Scientist: The target is a DRBM domain-containing protein from sordariomyceta: MGGFYMAYLESLCRRRGWRDPLYETYRSSSGYTCLVLVNGREYQTDLAYESDGLAQENAAMRAFMVCRNFSVNGAKK

The starting design is an antibody Fv: VH: EVQLVQSGRGLVRPGGSLRLSCAASGFTFSDDYMSWVRQGPGMGLEWVSTISNFGESTYYVDSVKGRFTISRDNSKDTLFLHMTSLRAEDTAVYYCAKASLSPELLGALDSWGQGTLVTVSS VL: DIVMTQSPSTLSASVGDRVTITCRASQSIGNNLAWYQQKPGKAPKLLMYKASNLYTGVPSRFSGSGSGTEFTLTISSLQTDDFATYYCQKASMRSLTFGPGTKVEIK

Modelled complex:
């Protein structure tokens, strides 16, 4: 398992009946970036990070912050 | 059984336009990404474009950016490729393919259409 | 951007031979590599995913190995049905990159 936001995002997806988050990390000259797919929408890192784990955590945080704010009739709590 | 059945016009002059379609059945269409892959005469496979579940993200190989548009209609389980400003080098068999989103497959193309030959000739 | 290469580009073999095809990525792709088989006039079909896992219905004479930048596909005892072109591919949710292919021909 990853860090805090990866775990929070996974739990959120399960409570709403969404597929588990799907992550892909990318390597560039400036470091690692990450894309996470949540309920058919893509969320990405804001910057490059020193490791794939840090990039995953940032993408998860950005997805979680958006997805928790739109918790309407799509999921049961 | 997953099926991808392709249609569309196959002959056009340079500078022309063409729309390819791919009808899907046997799976929940909106659960997966979809891709187009082409193969020129005697050539290898070249990825062309990918579209996300609901069409909010699209990706293209550089050589087609600004000329090709991928789209999907999830109410009709159909994938499209709208091609404009066609060039001779766009001549190829175009395949649609299902890009599985399971973590194990990570967008590998697990089902393919039969292909549509597009010929761009002067 | 990642460049995929394959070797050899063409290989001649007889039924029963052990065949090995190599795929290299210009940067590490972990194990996010797929293999496809294509016969003339047909669409490709998925053989392997995650470098070493057989896709459903693929005979066990196919095996894959590798991680990072170098990968191999091995056919332990070539059958007549295996004469085809084989492509490796970096699997991705964004852009996919295919290798140039390896044609396996009758010797």
């Amino acid at each position: 398992m990853g860090g805090f936001y990866m775990a929070y995002l996974e739990s959120l997806c399960r409570r709403r009946g969404w597929r588990d988050p799907l992550y892909e990390t990318y390597r560039s000259s400036s470091g690692y970036t990450c894309l996470v797919l949540v309920n058919g929408r893509e969320y990405q890192t804001d910057l490059a990070y020193e490791s794939d784990g840090l990039a995953q955590e940032n993408a998860a945080m950005r997805a979680f912050m958006v997805c928790r704010n739109f918790s309407v009739n799509g999921a049961k709590k | 059984e997953v099926q991808l059945v392709q249609s569309g016009r196959g002959l056009v002059r340079p500078g022309g336009s063409l729309r390819l379609s791919c009808a899907a059945s046997g799976f929940t269409f909106s659960d997966d990404y979809m891709s187009w892959v082409r193969q020129g005469p005697g050539m290898g496979l070249e990825w062309v474009s990918t579209i996300s579940n609901f069409g909010e993200s699209t990706y293209y190989v550089d050589s087609v950016k600004g000329r090709f548009t991928i789209s999907r209609d999830n109410s009709k389980d159909t994938l499209f490729l709208h091609m404009t400003s066609l060039r001779a080098e766009d001549t190829a068999v175009y395949y649609c393919a299902k890009a599985s989103l399971s973590p194990e497959l990570l967008g590998a193309l697990d089902s393919w259409g039969q292909g549509t030959l597009v010929t761009v000739s002067s | 951007d990642i460049v995929m290469t394959q070797s050899p580009s063409t290989l001649s073999a007889s039924v029963g031979d052990r065949v090995t095809i190599t795929c290299r990525a210009s940067q590490s792709i972990g194990n996010n590599l797929a293999w496809y088989q294509q016969k003339p006039g047909k669409a490709p079909k998925l053989l392997m995913y995650k470098a070493s896992n057989l896709y459903t219905g693929v005979p066990s004479r196919f095996s894959g190995s590798g991680s990072g930048t170098e990968f191999t596909l091995t056919i332990s005892s070539l059958q007549t049905d295996d004469f085809a072109t084989y492509y490796c591919q970096k699997a991705s949710m964004r852009s996919l990159t295919f290798g140039p292919g390896t044609k396996v021909e009758i010797k």

How does it sit?

Colleague: Across the target's strands and adjoining loops. Numbering is sequential along each chain; H: and L: mark the antibody's heavy and light chains, and unprefixed residues are the target's. CDR-H1 reaches R19, L37 and E42, while CDR-H2 meets G40, R41 and E42. CDR-H3 rests on L22 and L37, and CDR-L3 lies across E24, Y26 and L35. All structures and binding changes here are computed, not measured.

Scientist: What does the first trial, H:S57N/H:P103K, do?

Colleague: Computed binding goes up, making this the incumbent. In CDR-H2, H:N57 packs against E42 where serine hydrogen-bonded to it. In CDR-H3, lysine takes over proline's contact with L22. These contacts don't clearly explain the gain.

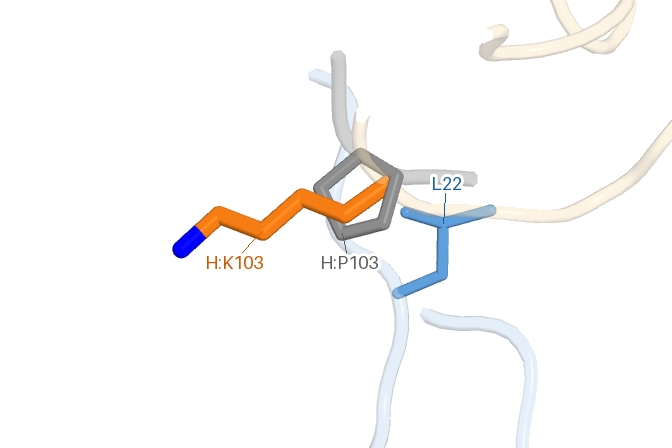
H:P103K beside L22, with the old side chain gray, the new one orange and target residues blue. The close-ups each come from a single predicted structure, whose polar contacts are dashed; only those that persist from model to model count as bonds in the text.

Scientist: And adding H:D32Y/H:N53P/H:E56D?

Colleague: Up goes computed binding again, and all three stay. H:Y32 replaces a salt bridge to R19 with a hydrogen bond. H:P53 touches L37 as well as G40, and the shorter H:D56 keeps the salt bridge to R41, which H:F54 now also contacts. A snugger CDR-H2 may outweigh the CDR-H3 packing lost on L22 and L37.

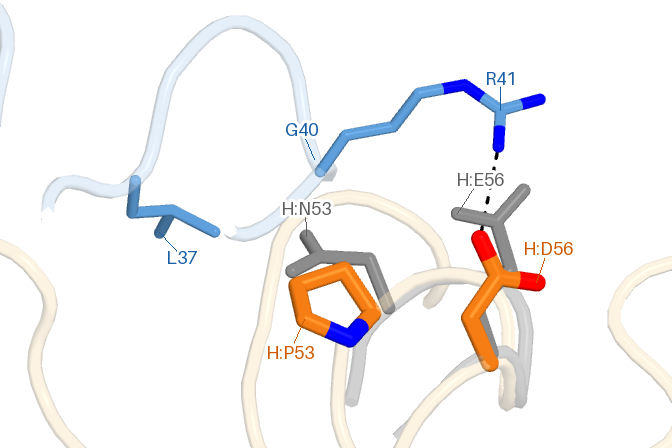
H:N53P/H:E56D with L37, G40 and R41.

Scientist: What about H:Y59N/H:L101F?

Colleague: Computed binding goes down, so the incumbent stands. Phenylalanine in CDR-H3 adds contact with L22, but H:N59 gives up tyrosine's hydrogen bond and packing with E42, probably for lack of reach. H:Y33 stops packing there too.

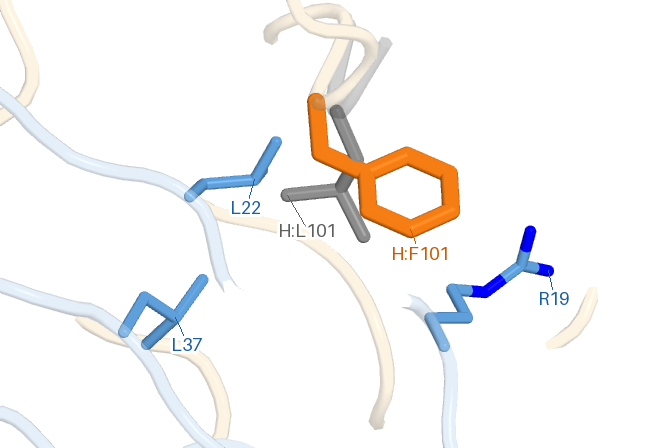
H:L101F with R19, L22 and L37.

Scientist: How does H:Y59D/H:L101R/L:S92E fare?

Colleague: It loses to the incumbent, with computed binding down. H:D59 lets go of E42, H:R101 puts positive charge near R19, and L:E92 replaces a hydrogen bond to E24 with a nearby negative charge. Repulsion plausibly contributes, despite a new salt bridge from L:R94 to E42.

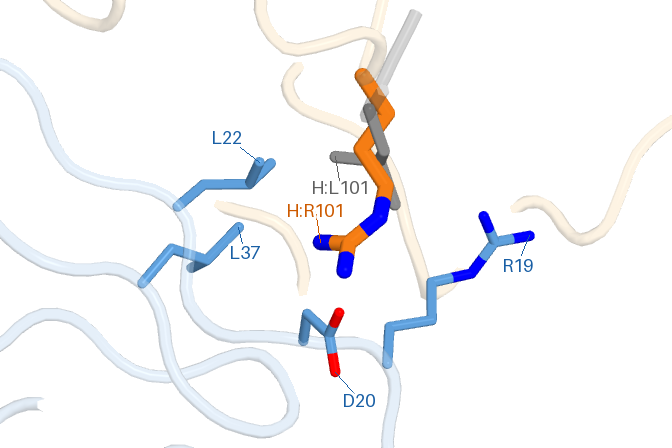
H:L101R with R19, D20, L22 and L37.

Scientist: Next, H:D31E/H:S52G?

Colleague: Computed binding drops below the incumbent's. The longer acid in CDR-H1 still pairs with R19, glycine loses serine's faint touch on E42, and L:R94 leaves Y26. Glycine might loosen CDR-H2, but the contacts don't settle it.

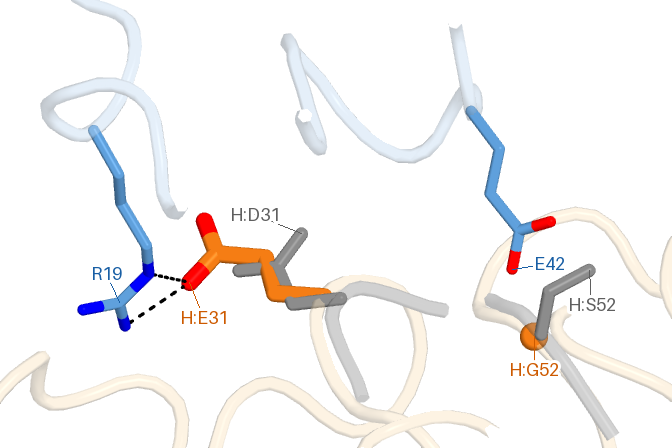
H:D31E/H:S52G with R19 and E42.

Scientist: What happens with H:Y33H/H:Y59H/L:R94N?

Colleague: The set is dropped, as computed binding goes down. Both histidines hydrogen-bond to E42 but lack the tyrosines' packing against it. L:N94 keeps L35 and hydrogen-bonds to Y26, losing arginine's bond to Q44. Hydrogen bonding alone may not be enough around E42.

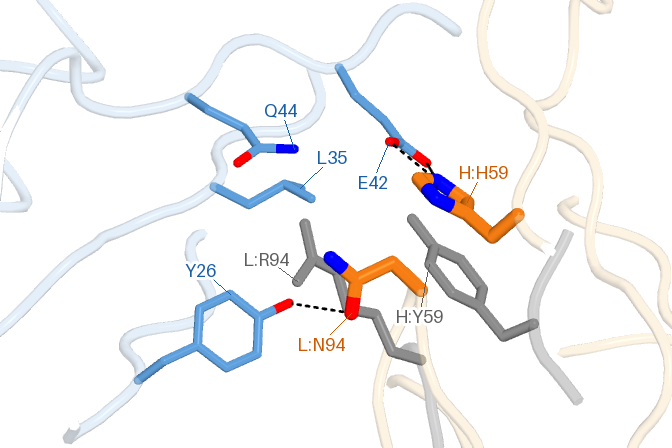
L:R94N/H:Y59H with Y26, L35, E42 and Q44.

Scientist: And H:D56M/H:N57P?

Colleague: Down in computed binding, leaving the incumbent in place. Proline still lies against E42, but neutral methionine cannot replace the salt bridge to R41, which seems the likelier cost.

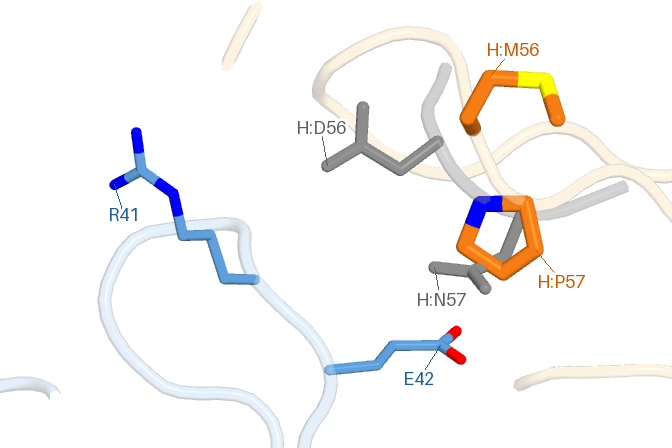
H:N57P/H:D56M with R41 and E42.

Scientist: What comes of H:Y33D/L:S92G?

Colleague: Computed binding goes down sharply, and neither is kept. No reliable placement emerges, so the new contacts are unknown. Chemically, aspartate would put an acid beside E42 and remove the ring covering L37, while glycine lacks serine's hydroxyl for bonding to E24.

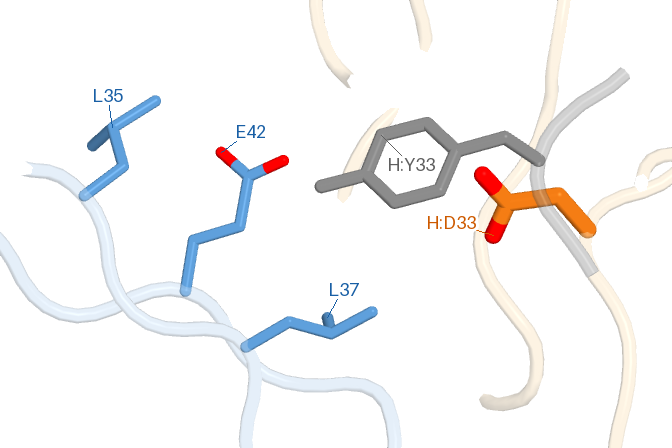
H:Y33D with L35, L37 and E42.

Scientist: How about H:L105S/L:S95R?

Colleague: This pair sends computed binding up and becomes the incumbent. Neither position, in CDR-H3 and CDR-L3 respectively, steadily touches the target before or after. Nearby, L:M93 gains contact with L37, and L:R94 trades Y26 for a salt bridge to E42, so the effect may be indirect.

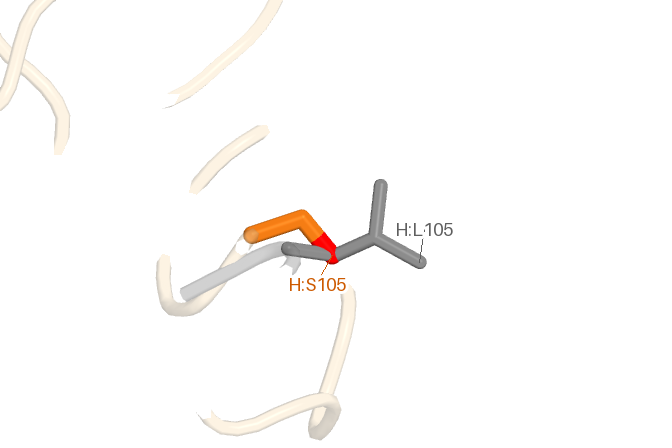
H:L105S, with no target residue close enough to draw.

Scientist: Then H:P53D/H:F54L/H:N57R?

Colleague: Computed binding falls far below the incumbent's. H:D53 loses L37 and only grazes G40, while H:L54 leaves G40 and R41 for K76. H:R57 still packs against E42, but H:Y32 loses its bond to R19. Glycine leaves the backbone exposed, and the proline and phenylalanine rings probably cover it better.

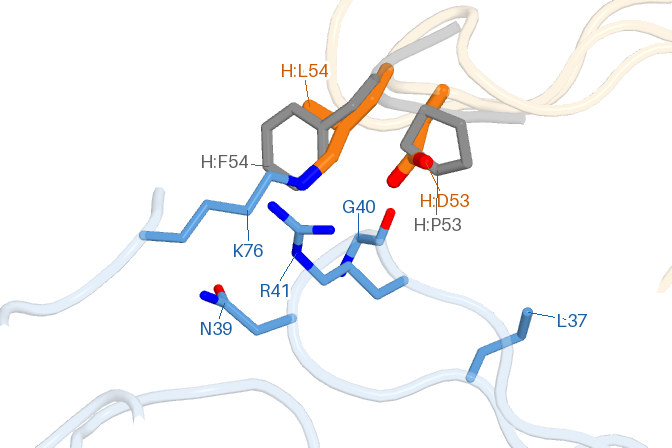
H:F54L/H:P53D with L37, N39, G40, R41 and K76.

Scientist: What does H:N57R/H:Y59F/L:R94L give?

Colleague: A large drop in computed binding, so the incumbent stays. The pose is too uncertain to read. Still, phenylalanine lacks the hydroxyl that bonded to E42, and leucine can reproduce neither L:R94's salt bridge to E42 nor its hydrogen bond to Q44. H:R57 evidently doesn't compensate.

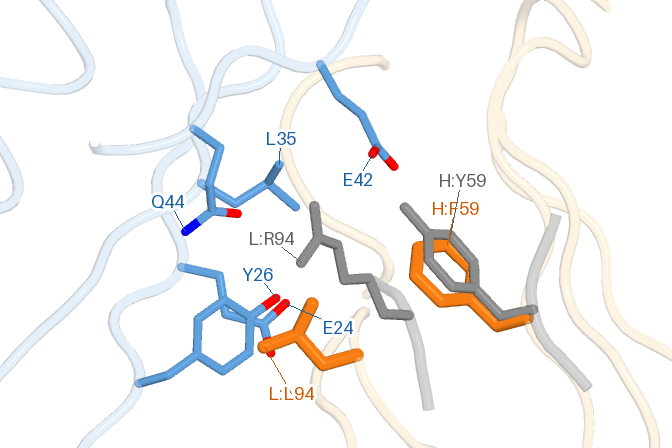
L:R94L/H:Y59F laid onto the earlier design's pose, with E24, Y26, L35, E42 and Q44.

Scientist: And H:A99V/L:N53S/L:L96A?

Colleague: Computed binding goes up, and all three join the incumbent. These CDR-H3, CDR-L2 and CDR-L3 positions have no lasting target contact in either form. H:Y59 regains packing on E42 and H:L101 on L37, while L:M93 loses some on E24. The loops may settle differently, but the cause is unclear.

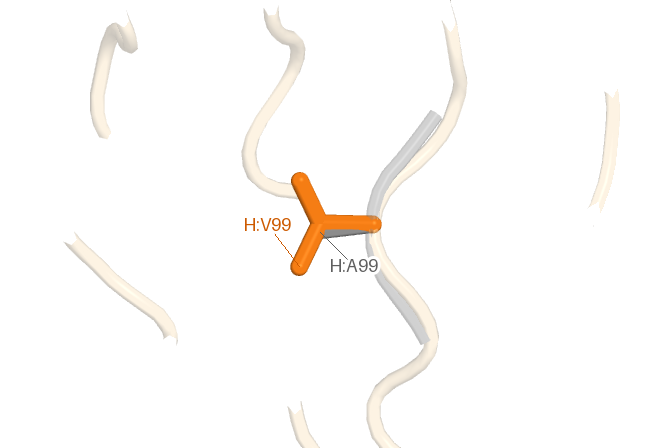
H:A99V, with no target residue near enough to show.

Scientist: Where does H:Y32N/H:K103Y land?

Colleague: Below the incumbent, with computed binding down. H:N32 loses the hydrogen bond to R19, H:D31 loses its salt bridge there, and H:Y103 fails to keep lysine's contact with L22. Either patch could account for it.

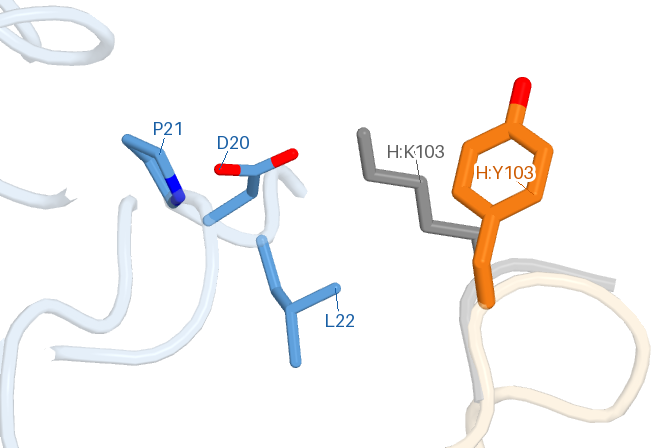
H:K103Y with D20, P21 and L22.

Scientist: What about H:D31Q/H:Y32E/H:Y33F?

Colleague: Computed binding goes down steeply, and the set is discarded. The salt bridge to R19 passes from position H:31 to H:E32, with glutamine just brushing the arginine. H:F33 still packs against L37 and E42 but cannot hydrogen-bond. That hydroxyl may matter, though the trial doesn't isolate it.

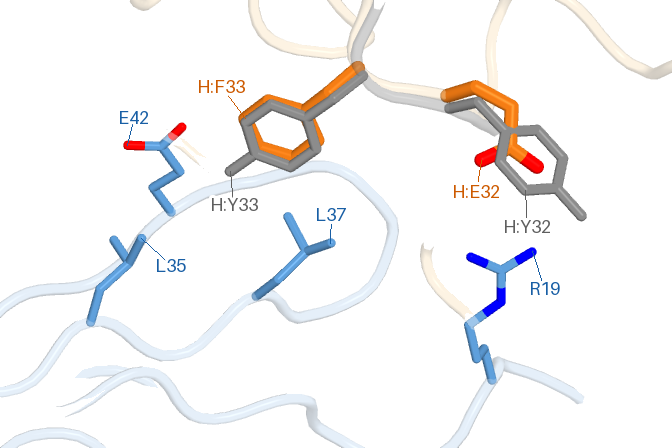
H:Y33F/H:Y32E with R19, L35, L37 and E42.

Scientist: And H:S52T/H:E104D?

Colleague: Computed binding is essentially unchanged, so the incumbent remains. Threonine rests more fully on E42 than serine did, and H:N57 switches from packing to hydrogen bonding there. Neither acid at H:104 holds the target.

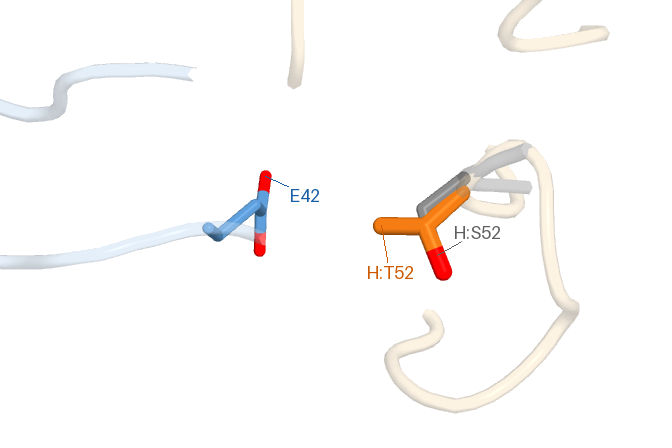
H:S52T beside E42.

Scientist: How does H:D31E/H:Y33R/L:R94Y do?

Colleague: Far behind the incumbent: computed binding goes down heavily, with no trustworthy pose. Glutamate keeps the charge that paired with R19. Arginine at H:33 might seem suited to E42, but it removes the ring on L37, and tyrosine replaces the flexible arginine that lay on L35. The mutations' separate effects are unknown.

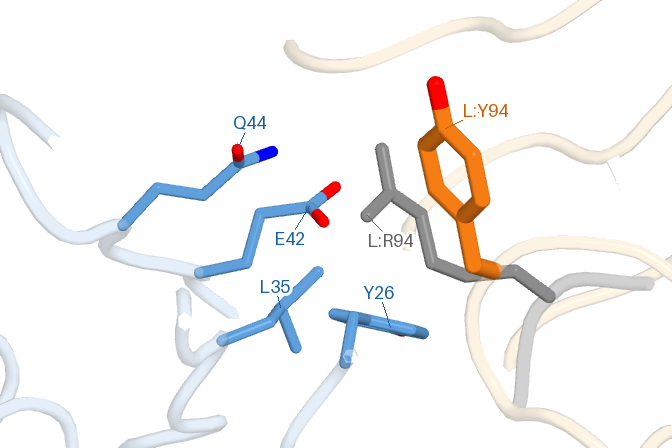
L:R94Y with Y26, L35, E42 and Q44.

Scientist: Which design is best overall?

Colleague: The one carrying H:D32Y/H:N53P/H:E56D/H:S57N/H:A99V/H:P103K/H:L105S/L:N53S/L:S95R/L:L96A. Its computed binding is far above the start's, and its modelled interface is moderately confident.

Its sequence is: VH: EVQLVQSGRGLVRPGGSLRLSCAASGFTFSDYYMSWVRQGPGMGLEWVSTISPFGDNTYYVDSVKGRFTISRDNSKDTLFLHMTSLRAEDTAVYYCAKVSLSKESLGALDSWGQGTLVTVSS VL: DIVMTQSPSTLSASVGDRVTITCRASQSIGNNLAWYQQKPGKAPKLLMYKASSLYTGVPSRFSGSGSGTEFTLTISSLQTDDFATYYCQKASMRRATFGPGTKVEIK

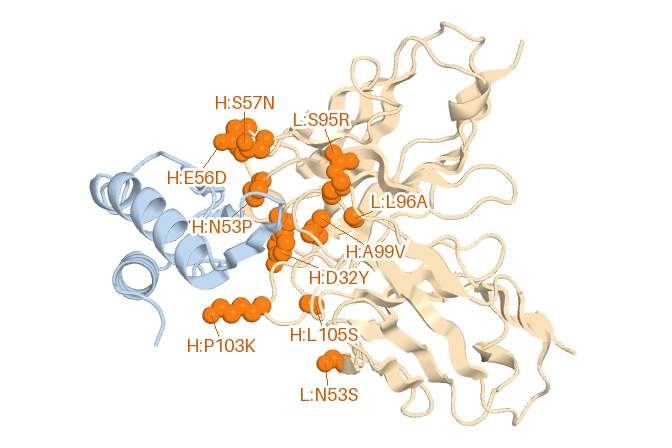
The whole final complex, target pale blue and binder pale orange, with side chains that differ from the start as orange spheres.

Scientist: So what does this target want from a binder?

Colleague: The predictions favor tyrosines at H:33 and H:59, both packing against E42 and hydrogen-bonding to it, with H:Y33 also covering L37. They favor aspartate at H:31 and tyrosine at H:32 for R19, an acid at H:56 for R41, and the rings of H:P53 and H:F54 over G40.

The target's leucines suit nonpolar surface: H:L101, H:L106 and the stem of H:K103 on L22, L:M93 on L35 and L37, and the stem of L:R94 on L35. E24 suits a small hydrogen-bond donor such as L:S92. Loop positions away from the target are also worth varying.

The predictions disfavor replacing the E42 tyrosines or L:R94, uncovering G40, removing R41's partner, and placing like charges near R19 or E24. Since mutations always come in groups, each single-position preference remains an inference.